# Mutating a minibinder against a HIT domain-containing protein

The target is a HIT domain-containing protein from Pseudomonadota.

Target sequence: MTKTCPFCDIASDRILTETDLTLTINDGFPVSPGHLLVIPKRHFASALDATDAEMAELWRALRQAAQRMQTERGPNGFNIGVNVGAAAGQTLMHLHWHLIPRYQGDQPDPRGGIRRIFPALADYWSPHR

Starting binder sequence: MIKISDFKSRADKEKAQLAVLKEVVAGKSEAEKKAVSAEQGRAFYEARMRGEDPYDAMERDLYSR

This is the structural model for those sequences.
């Protein structure tokens, strides 16, 4: 018996934007106001397996979502990323890109950004790390 | 005024919070809108660190304005 993928059959009332190849939804466990997922309609796990058309449309959807978010919420920045493989923390094997809006002061020190996936090593600017 | 806390799902709370935010910042300068949104981001984070529903904290901030 195969497991049901939660991203293969997304309920239509969860879909914020749909393009030919992609869907945009709110993240079910947001880390900031407006945290979104951009998801290819085709089921595949790795960004390395996306077609050129899929990657172009995923990036366009991410950019448009960020631009709309800028108008609607006015975040001060974004982190955009994807987990590819279990070693990188991927737990659902249907590719999904995170669009995470950032707000001034939402962290005491936001430096490091994506480097914080290695929290002990993220600080490269302190003289006595 | 919409009460965000009346909604059950996180997705519905998100939509309600956005609607209230737009109402609160209507007519304000871009700088004022960004300041309100920045406080919303801080309220979200601080509430999560306390184990509180972040949408309750965001609502309290919006209605204090």
């Amino acid at each position: 018996m195969t497991k049901t993928c939660p991203f293969c059959d997304i309920a239509s009332d969860r879909i914020l934007t749909e393009t030919d190849l992609t869907l945009t939804i709110n993240d079910g466990f947001p880390v900031s106001p407006g945290h979104l997922l951009v998801i290819p309609k085709r089921h595949f796990a790795s960004a390395l397996d996306a077609t050129d058309a899929e990657m172009a449309e995923l990036w366009r959807a991410l950019r448009q979502a960020a631009q709309r978010m800028q108008t609607e919420r006015g975040p001060n920045g974004f982190n955009i990323g994807v987990n590819v493989g279990a070693a990188a923390g991927q737990t659902l094997m249907h590719l999904h890109w995170h669009l995470i809006p950032r707000y001034q002061g939402d962290q005491p020190d936001p430096r490091g950004g994506i480097r914080r996936i290695f929290p002990a090593l993220a600080d490269y600017w302190s003289p006595h790390r | 005024m919409i009460k965000i806390s009346d909604f059950k799902s996180r997705a519905d709370k998100e939509k309600a919070q956005l609607a209230v935010l737009k109402e609160v910042v209507a007519g304000k300068s871009e700088a004022e809108k960004k300041a309100v949104s920045a406080e919303q981001g801080r309220a979200f984070y601080e509430a999560r660190m306390r184990g509180e529903d972040p949408y309750d904290a965001m609502e309290r901030d919006l209605y204090s304005r």

All structures and effects on binding here are computed, not measured, and reflect how a structure prediction model judges the interface.

## Round 1: F44H+Y45E

What happens when neighboring aromatics in the binder's helix 2 become histidine and glutamate?

Result: Computed binding goes down, and the complex cannot be placed reliably. In the starting design, Phe44 lies against the target's Pro30–Pro33 loop and Tyr45 against target Asp106 and Gln107. Histidine may be too polar for the proline-rich surface, and glutamate could repel the aspartate.

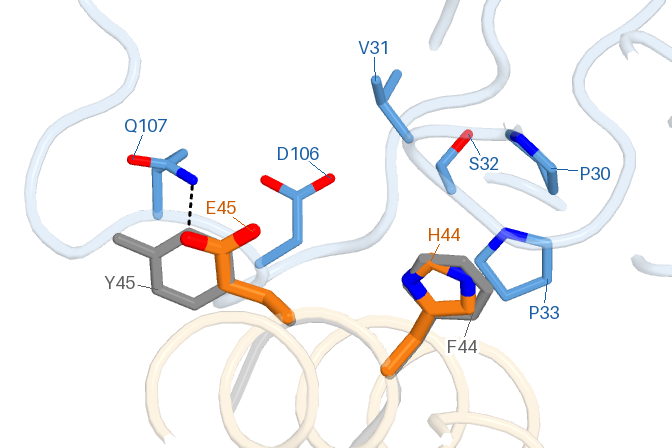
F44H+Y45E by target Pro30–Pro33, Asp106 and Gln107, with old side chains gray, new ones orange and target residues blue. Only one of the repeated predictions is pictured each time, with dashes for its possible hydrogen bonds; a bond that most other predictions lack is treated as absent in the text.

## Round 2: K15L+K34N+F44R

How does the binder respond to trading lysines in helices 1 and 2 for neutral residues while Phe44 becomes arginine?

Result: It underperforms in silico, with no dependable binding mode. Lys15 only grazes target Asp13, and Lys34 skims the region around target Gly74. Phe44 has more to lose, so replacing its nonpolar ring with a charge is the likeliest cost, though not separately tested.

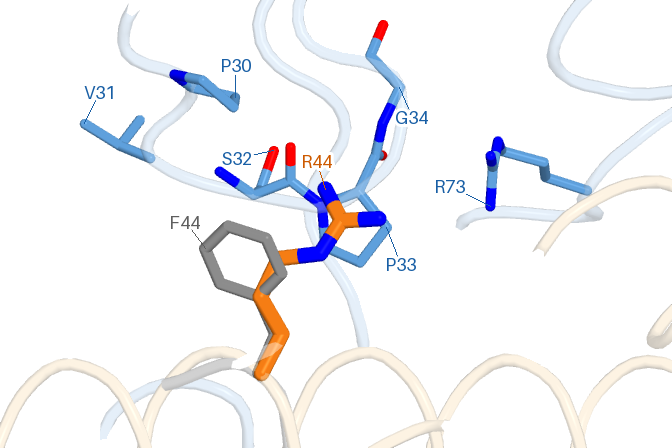
F44R, laid onto the earlier design's pose, by target Pro30–Gly34 and Arg73.

## Round 3: E14T+M58R

What follows from threonine at position 14 in helix 1 and arginine at 58 in helix 3?

Result: The pair is computed to be unfavorable, and the pose is uncertain. Binder Glu14 normally forms a salt bridge with target Arg73 and a hydrogen bond to the target's Gly34 backbone. Threonine cannot supply that charge, and arginine may poorly replace Met58's nonpolar contact with target Pro33.

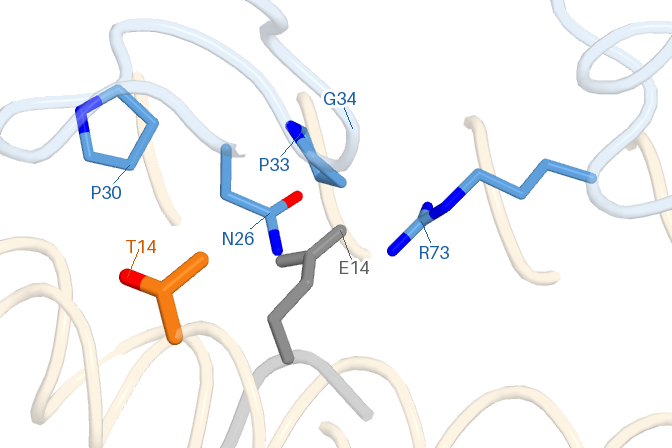
E14T near target Asn26, Pro30, Pro33, Gly34 and Arg73.

## Round 4: Y45W+Y55R

How do tryptophan and arginine compare with the tyrosines in helices 2 and 3?

Result: This variant is expected to be a weaker binder and has no trustworthy pose. Tryptophan may fit awkwardly where Tyr45 meets target Asp106 and Gln107, while arginine puts a charge where Tyr55 brushes target Pro30. The starting design remains the running best.

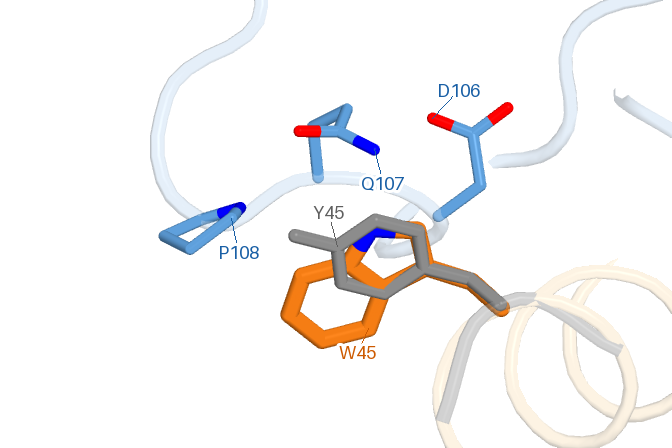
Y45W beside target Asp106, Gln107 and Pro108.

## Round 5: R10G+R42K+A43I

What comes of removing a side chain in helix 1, swapping basic residues in helix 2 and enlarging an alanine?

Result: Computed binding goes up, making this the running best. Gly10 gives up Arg10's hydrogen bond to the target's Gly28 backbone and its packing against target Phe29. Lys42 still rests on target Gly105 but lacks the arginine's bond to the target's Gln104 backbone. Position 43 makes no lasting target contact before or after. Binder Glu14 gains contact with target Pro33, but the contacts alone hardly explain the improvement.

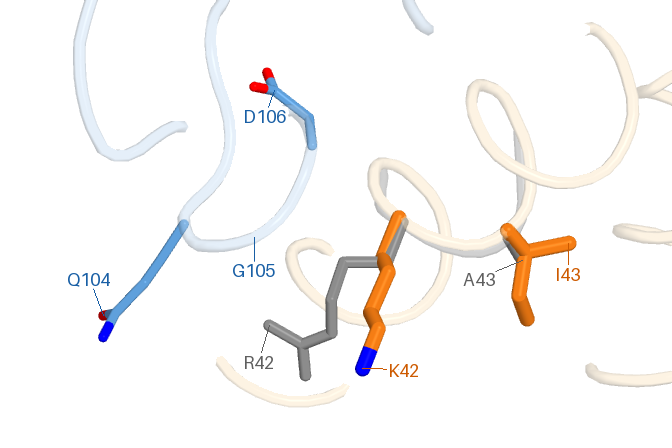
R42K+A43I with target Gln104, Gly105 and Asp106.

## Round 6: E14R+F44L

What if the charge at binder position 14 is reversed and Phe44 becomes leucine?

Result: Binding is predicted to diminish sharply, leaving no credible pose. Arginine would face target Arg73 with a like charge, turning Glu14's salt bridge into probable repulsion. Leucine stays nonpolar but may cover the target's Pro30–Pro33 loop less well than a flat ring.

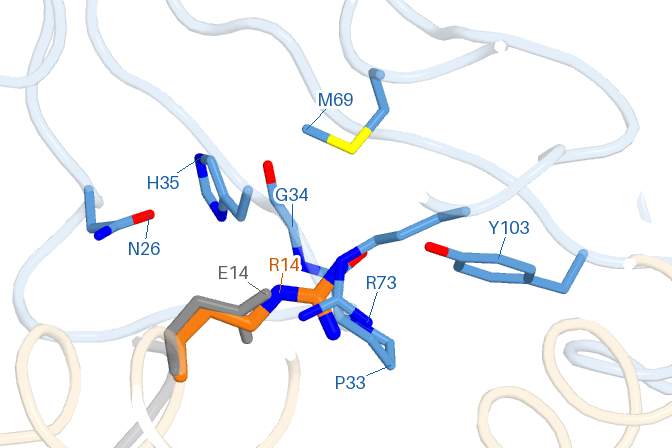
E14R, laid onto the earlier design's pose, among target Asn26, Pro33–His35, Met69, Arg73 and Tyr103.

## Round 7: K22R+M58V

What do substitutions that preserve charge in helix 1 and hydrophobicity in helix 3 achieve?

Result: They are computed to be unfavorable. Arg22 keeps Lys22's salt bridge to target Glu72, though not its packing there. Val58 loses methionine's contact with target Pro33, probably because a short, branched side chain cannot reach it.

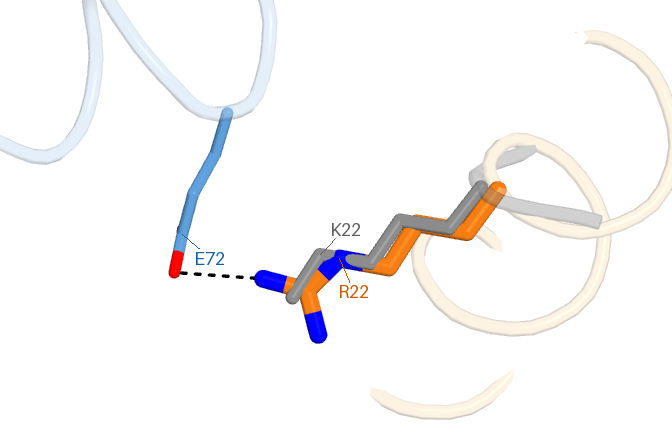
K22R opposite target Glu72.

## Round 8: A11N+A38Y+F44W

How does the design fare with larger side chains in helices 1 and 2?

Result: It is expected to be a much weaker binder, and its placement is unresolved. Ala11 sits at the edge of target Asn26–Gly28, and Ala38 just reaches target Asn76, Tyr103 and Gln104. Enlarging both along with Phe44 may crowd the interface, although no single culprit can be assigned.

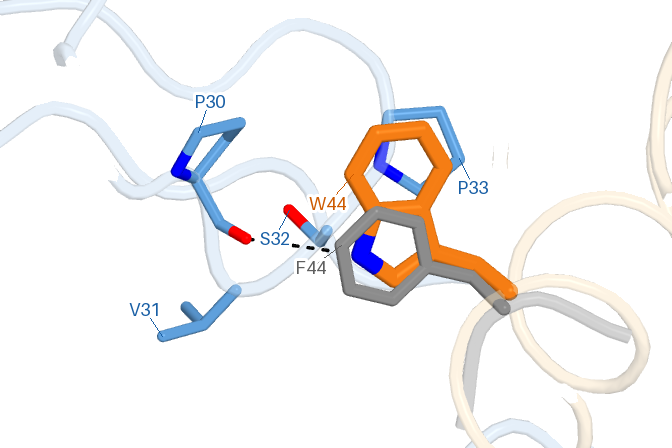
F44W against target Pro30, Val31, Ser32 and Pro33.

## Round 9: G10R+K42R

What happens when the binder's original arginines return and Ile43 stays?

Result: Computed binding is about the same, so the running best keeps Gly10 and Lys42. Arg10 regains target Gly28 and Phe29, and Arg42 again bonds to the target's Gln104 backbone, without evident benefit.

This variant differs from the start only by A43I, which points to isoleucine as the source of the round 5 gain. With no lasting target contact, it may act by steadying the binder's own fold.

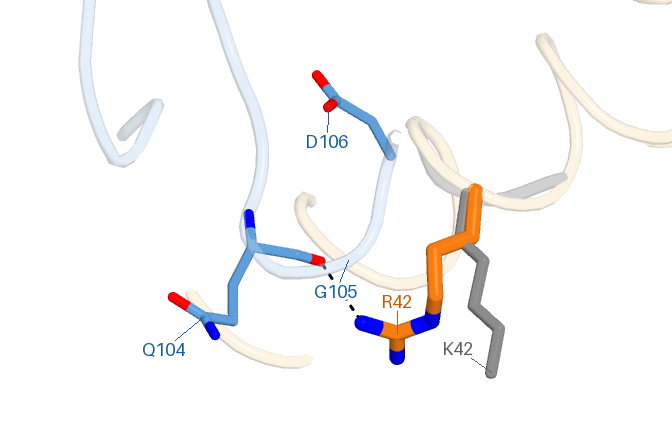
K42R alongside target Gln104, Gly105 and Asp106.

## Round 10: L18W+Y55L

What is the effect of adding an aromatic ring to helix 1 and removing one from helix 3?

Result: Computed binding drops steeply, and no convincing complex emerges. Leu18 nestles against Glu72 and Arg73 in a target helix, where tryptophan may be too bulky. Leucine at 55 may also fail to reproduce the tyrosine's contact with target Pro30.

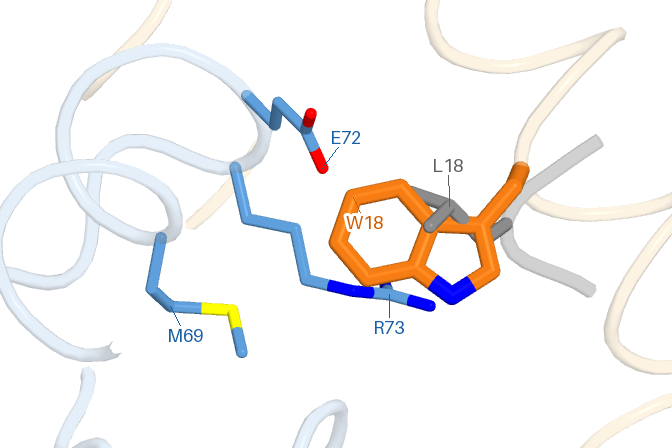
L18W near target Met69, Glu72 and Arg73.

## Round 11: K34R+A38Y

How do arginine and tyrosine behave a turn apart on helix 2?

Result: They are predicted to diminish binding. Arg34 only skims target Gly74, where Lys34 sat snugly, and Tyr38 engages target Asn76, Tyr103 and Gln104 no more than alanine did. Binder Leu21 and Ser37 gain packing against target Arg73, but binder Met58 leaves target Pro33. The added bulk may shift the whole binder.

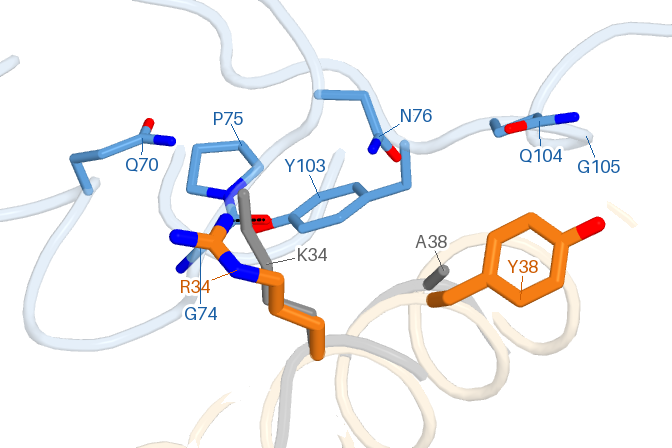
K34R+A38Y with target Gln70, Gly74–Asn76 and Tyr103–Gly105.

## Round 12: L21A+Q40L+Y45F

What if helix 1 has a leucine trimmed while helix 2 loses polar groups?

Result: The variant underperforms badly in silico and lacks a reliable pose. In the running best, Leu21 and Gln40 only brush target Arg73 and Pro33, respectively, while Tyr45 lies along target Asp106–Pro108. Its hydroxyl may matter, or the other mutations may disturb the binder's fold; the contacts do not settle it.

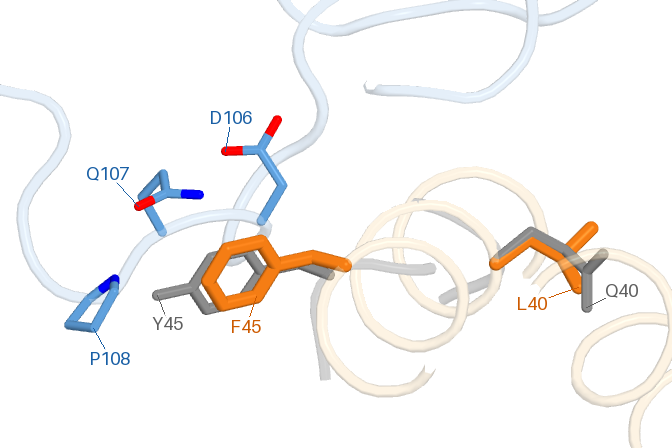
Y45F+Q40L, shown with target Asp106, Gln107 and Pro108.

## Round 13: A11E+K22R

What does a new acid in helix 1 do when paired with arginine at 22?

Result: Computed binding is essentially unchanged, and neither mutation is kept. Glu11 reaches further than alanine, meeting target Asn26 and forming a salt bridge with target Arg14, while binder Glu14 loses contact with that asparagine. Arg22 preserves both the packing and the salt bridge at target Glu72. Its apparent tolerance suggests that M58V was the larger liability in round 7.

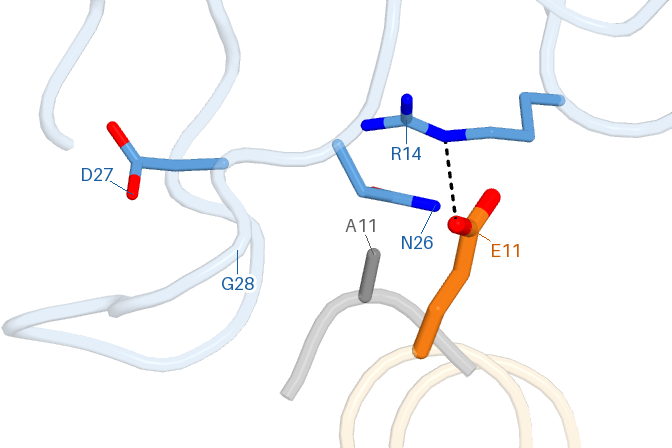
A11E beside target Arg14, Asn26, Asp27 and Gly28.

## Round 14: E14N+L18Q+Y45S

How does the binder perform with neutral, polar side chains at these positions in helices 1 and 2?

Result: It performs about equally in silico, and the running best stays. Asn14 gives up the salt bridge and instead hydrogen-bonds to target Arg73 through its own backbone. Gln18 keeps contact with Arg73 but not target Glu72. Ser45 hydrogen-bonds to target Gln107 and the backbone of target Asp106.

These bonds may offset the losses, which include binder Lys22's salt bridge and binder Lys15's bond to the target's Asp13 backbone. Neither an acid at 14 nor a ring at 45 appears indispensable.

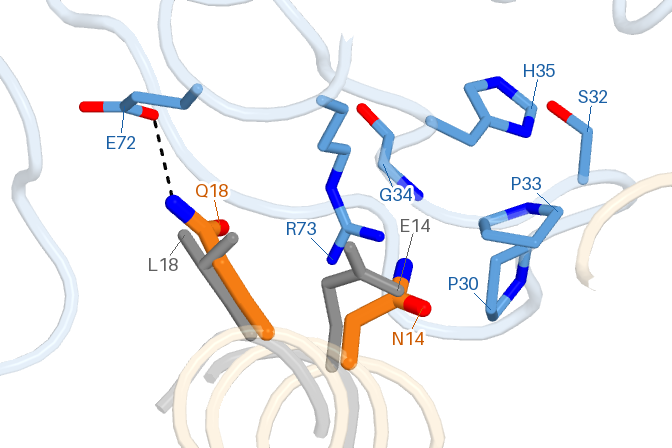
E14N+L18Q near target Pro30, Ser32–His35, Glu72 and Arg73.

## Round 15: E14Y+L18Y

What happens if the same helix 1 positions both take tyrosine?

Result: The pair is computed to be strongly unfavorable, with no well-defined pose. Glu14 and Leu18 both meet target Arg73, and Glu14 also tucks against target Asn26, Pro33 and Gly34. Since asparagine and glutamine were tolerated, ring size is a more plausible problem than lost charge alone.

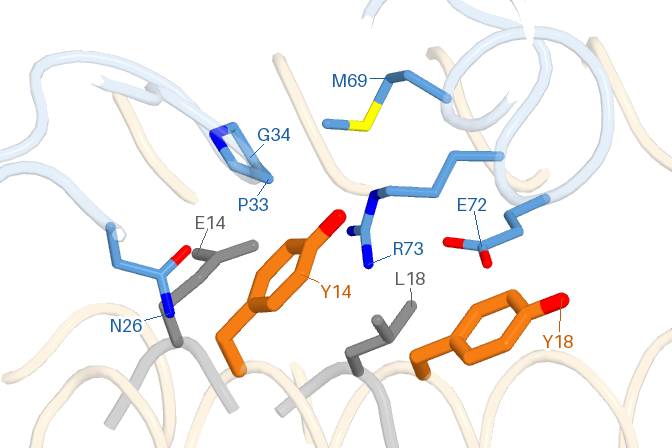
E14Y+L18Y with target Asn26, Pro33, Gly34, Met69, Glu72 and Arg73.

## Round 16: Q17H+A38V

What do histidine in helix 1 and valine in helix 2 bring?

Result: They are predicted to boost binding greatly, and the variant becomes the running best. His17 retains glutamine's hydrogen bond to target Arg73. Val38 presses against target Gln104, which alanine only grazed, perhaps filling a small gap.

Binder Ser37 gains packing against target Arg73, while target Pro30 picks up binder Glu14 and loses its contact with binder Phe44 and its hydrogen bond with binder Arg48. Neither mutation is tested alone, so the credit is shared.

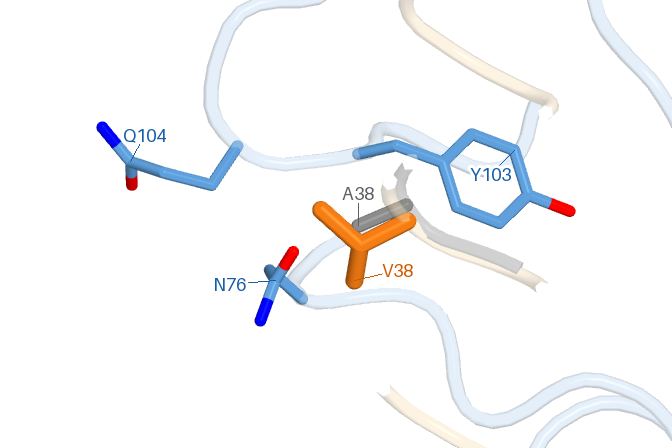
A38V facing target Asn76, Tyr103 and Gln104.

## Round 17: K34T+V38Y

How does helix 2 respond when position 34 shrinks and position 38 grows?

Result: Computed binding goes down a long way. Thr34 loses the lysine's light contact with target Gly74 and Asn76. Tyr38 reaches target Asn76 as well as Gln104, yet binder Met58 again leaves target Pro33. As in round 11, a large ring here may tilt the binder at the expense of a distant contact.

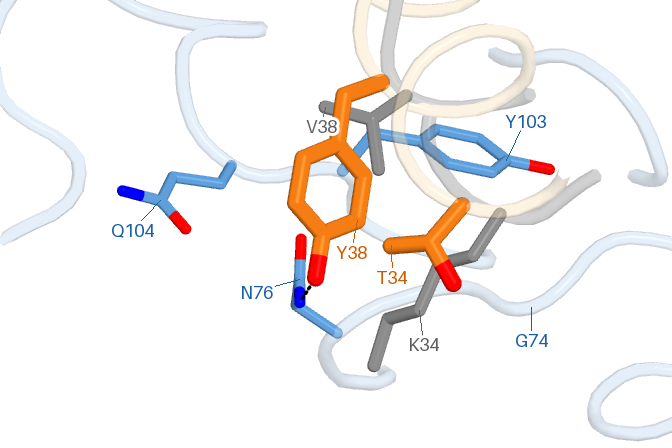
K34T+V38Y with target Gly74, Asn76, Tyr103 and Gln104.

## Round 18: H17L+R48Y+Y55W

What follows from making a position in each helix more hydrophobic?

Result: A far weaker binder is expected, and the model cannot settle on a pose. Leucine's side chain cannot replace His17's hydrogen bond to target Arg73. Arg48 lies at the fringe of target Pro30 and Tyr55 rests on it, so bulky rings at both positions may compete for space.

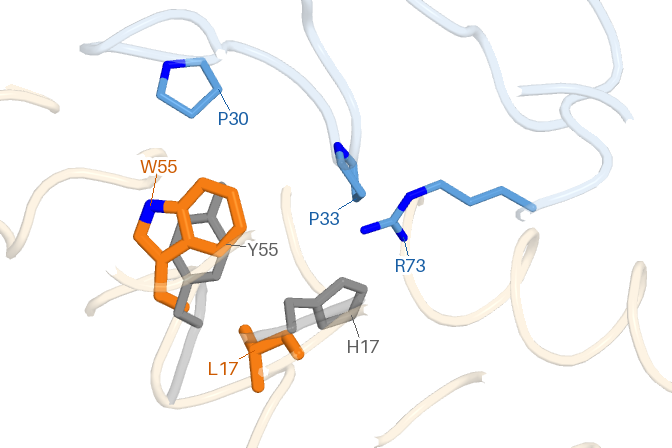
H17L+Y55W near target Pro30, Pro33 and Arg73.

## Round 19: E14D+A26K

What happens when the acid at 14 is shortened and a binder loop gains a lysine?

Result: The variant outperforms the running best in silico and replaces it. Asp14 keeps the salt bridge to target Arg73, the bond to the target's Gly34 backbone and the contact with target Pro33. It releases target Asn26 and Pro30 but adds a hydrogen bond from its own backbone to Arg73. A shorter acid may let the helix sit closer. Lys26, like the alanine before it, has no lasting target contact, though an indirect contribution remains possible.

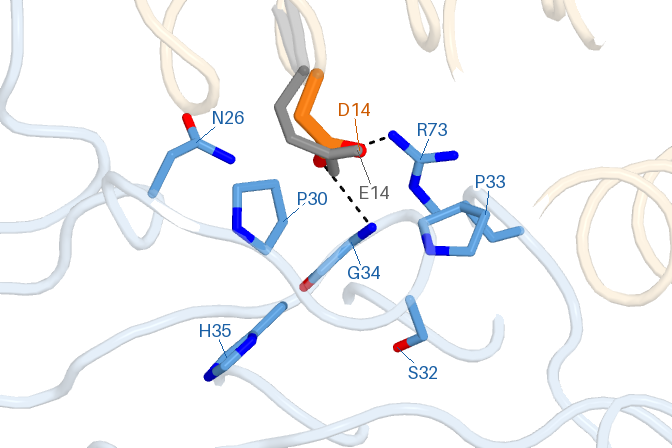
E14D among target Asn26, Pro30, Ser32–His35 and Arg73.

## The final design

The overall best carries R10G+E14D+Q17H+A26K+A38V+R42K+A43I. It is predicted to bind far more strongly than the starting design, with a confidently modelled interface.

Final binder sequence: MIKISDFKSGADKDKAHLAVLKEVVKGKSEAEKKAVSVEQGKIFYEARMRGEDPYDAMERDLYSR

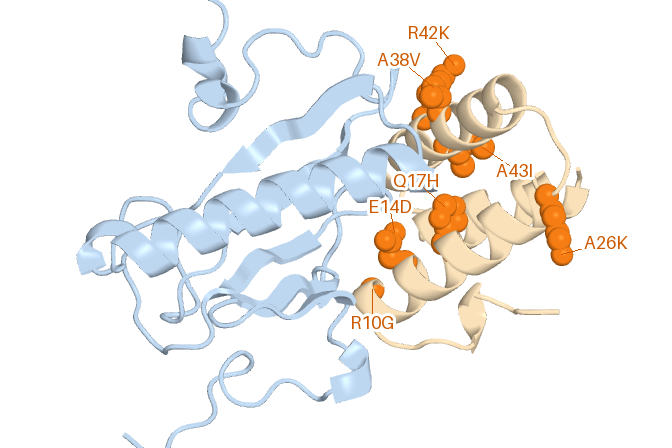
The whole final complex, with the target pale blue, the binder pale orange and side chains that differ from the start as orange spheres.

## What does this target want from a binder?

Around target Arg73, the predictions favor a compact polar residue at binder position 14, with aspartate in the best design, and hydrogen-bonding partners such as His17 and Ser37. Nearby, they favor a medium-sized side chain at 18 and a basic one at 22 to pair with target Glu72.

Along the target's Pro30–Pro33 loop, they favor keeping binder Phe44, Tyr55 and Met58 as a nonpolar cover. Target Tyr103 and Gln104 suit a modest branched residue such as binder Val38, while target Asp106–Pro108 accepts tyrosine at binder position 45, or serine in one combination. Ile43 appears to help without contacting the target.

The predictions argue against positive charge at binder position 14, large rings at 14, 18 or 38, replacing Phe44 and shortening Met58. These cautions are inferred from combined mutations. An extra salt bridge or hydrogen bond does not by itself guarantee better computed binding.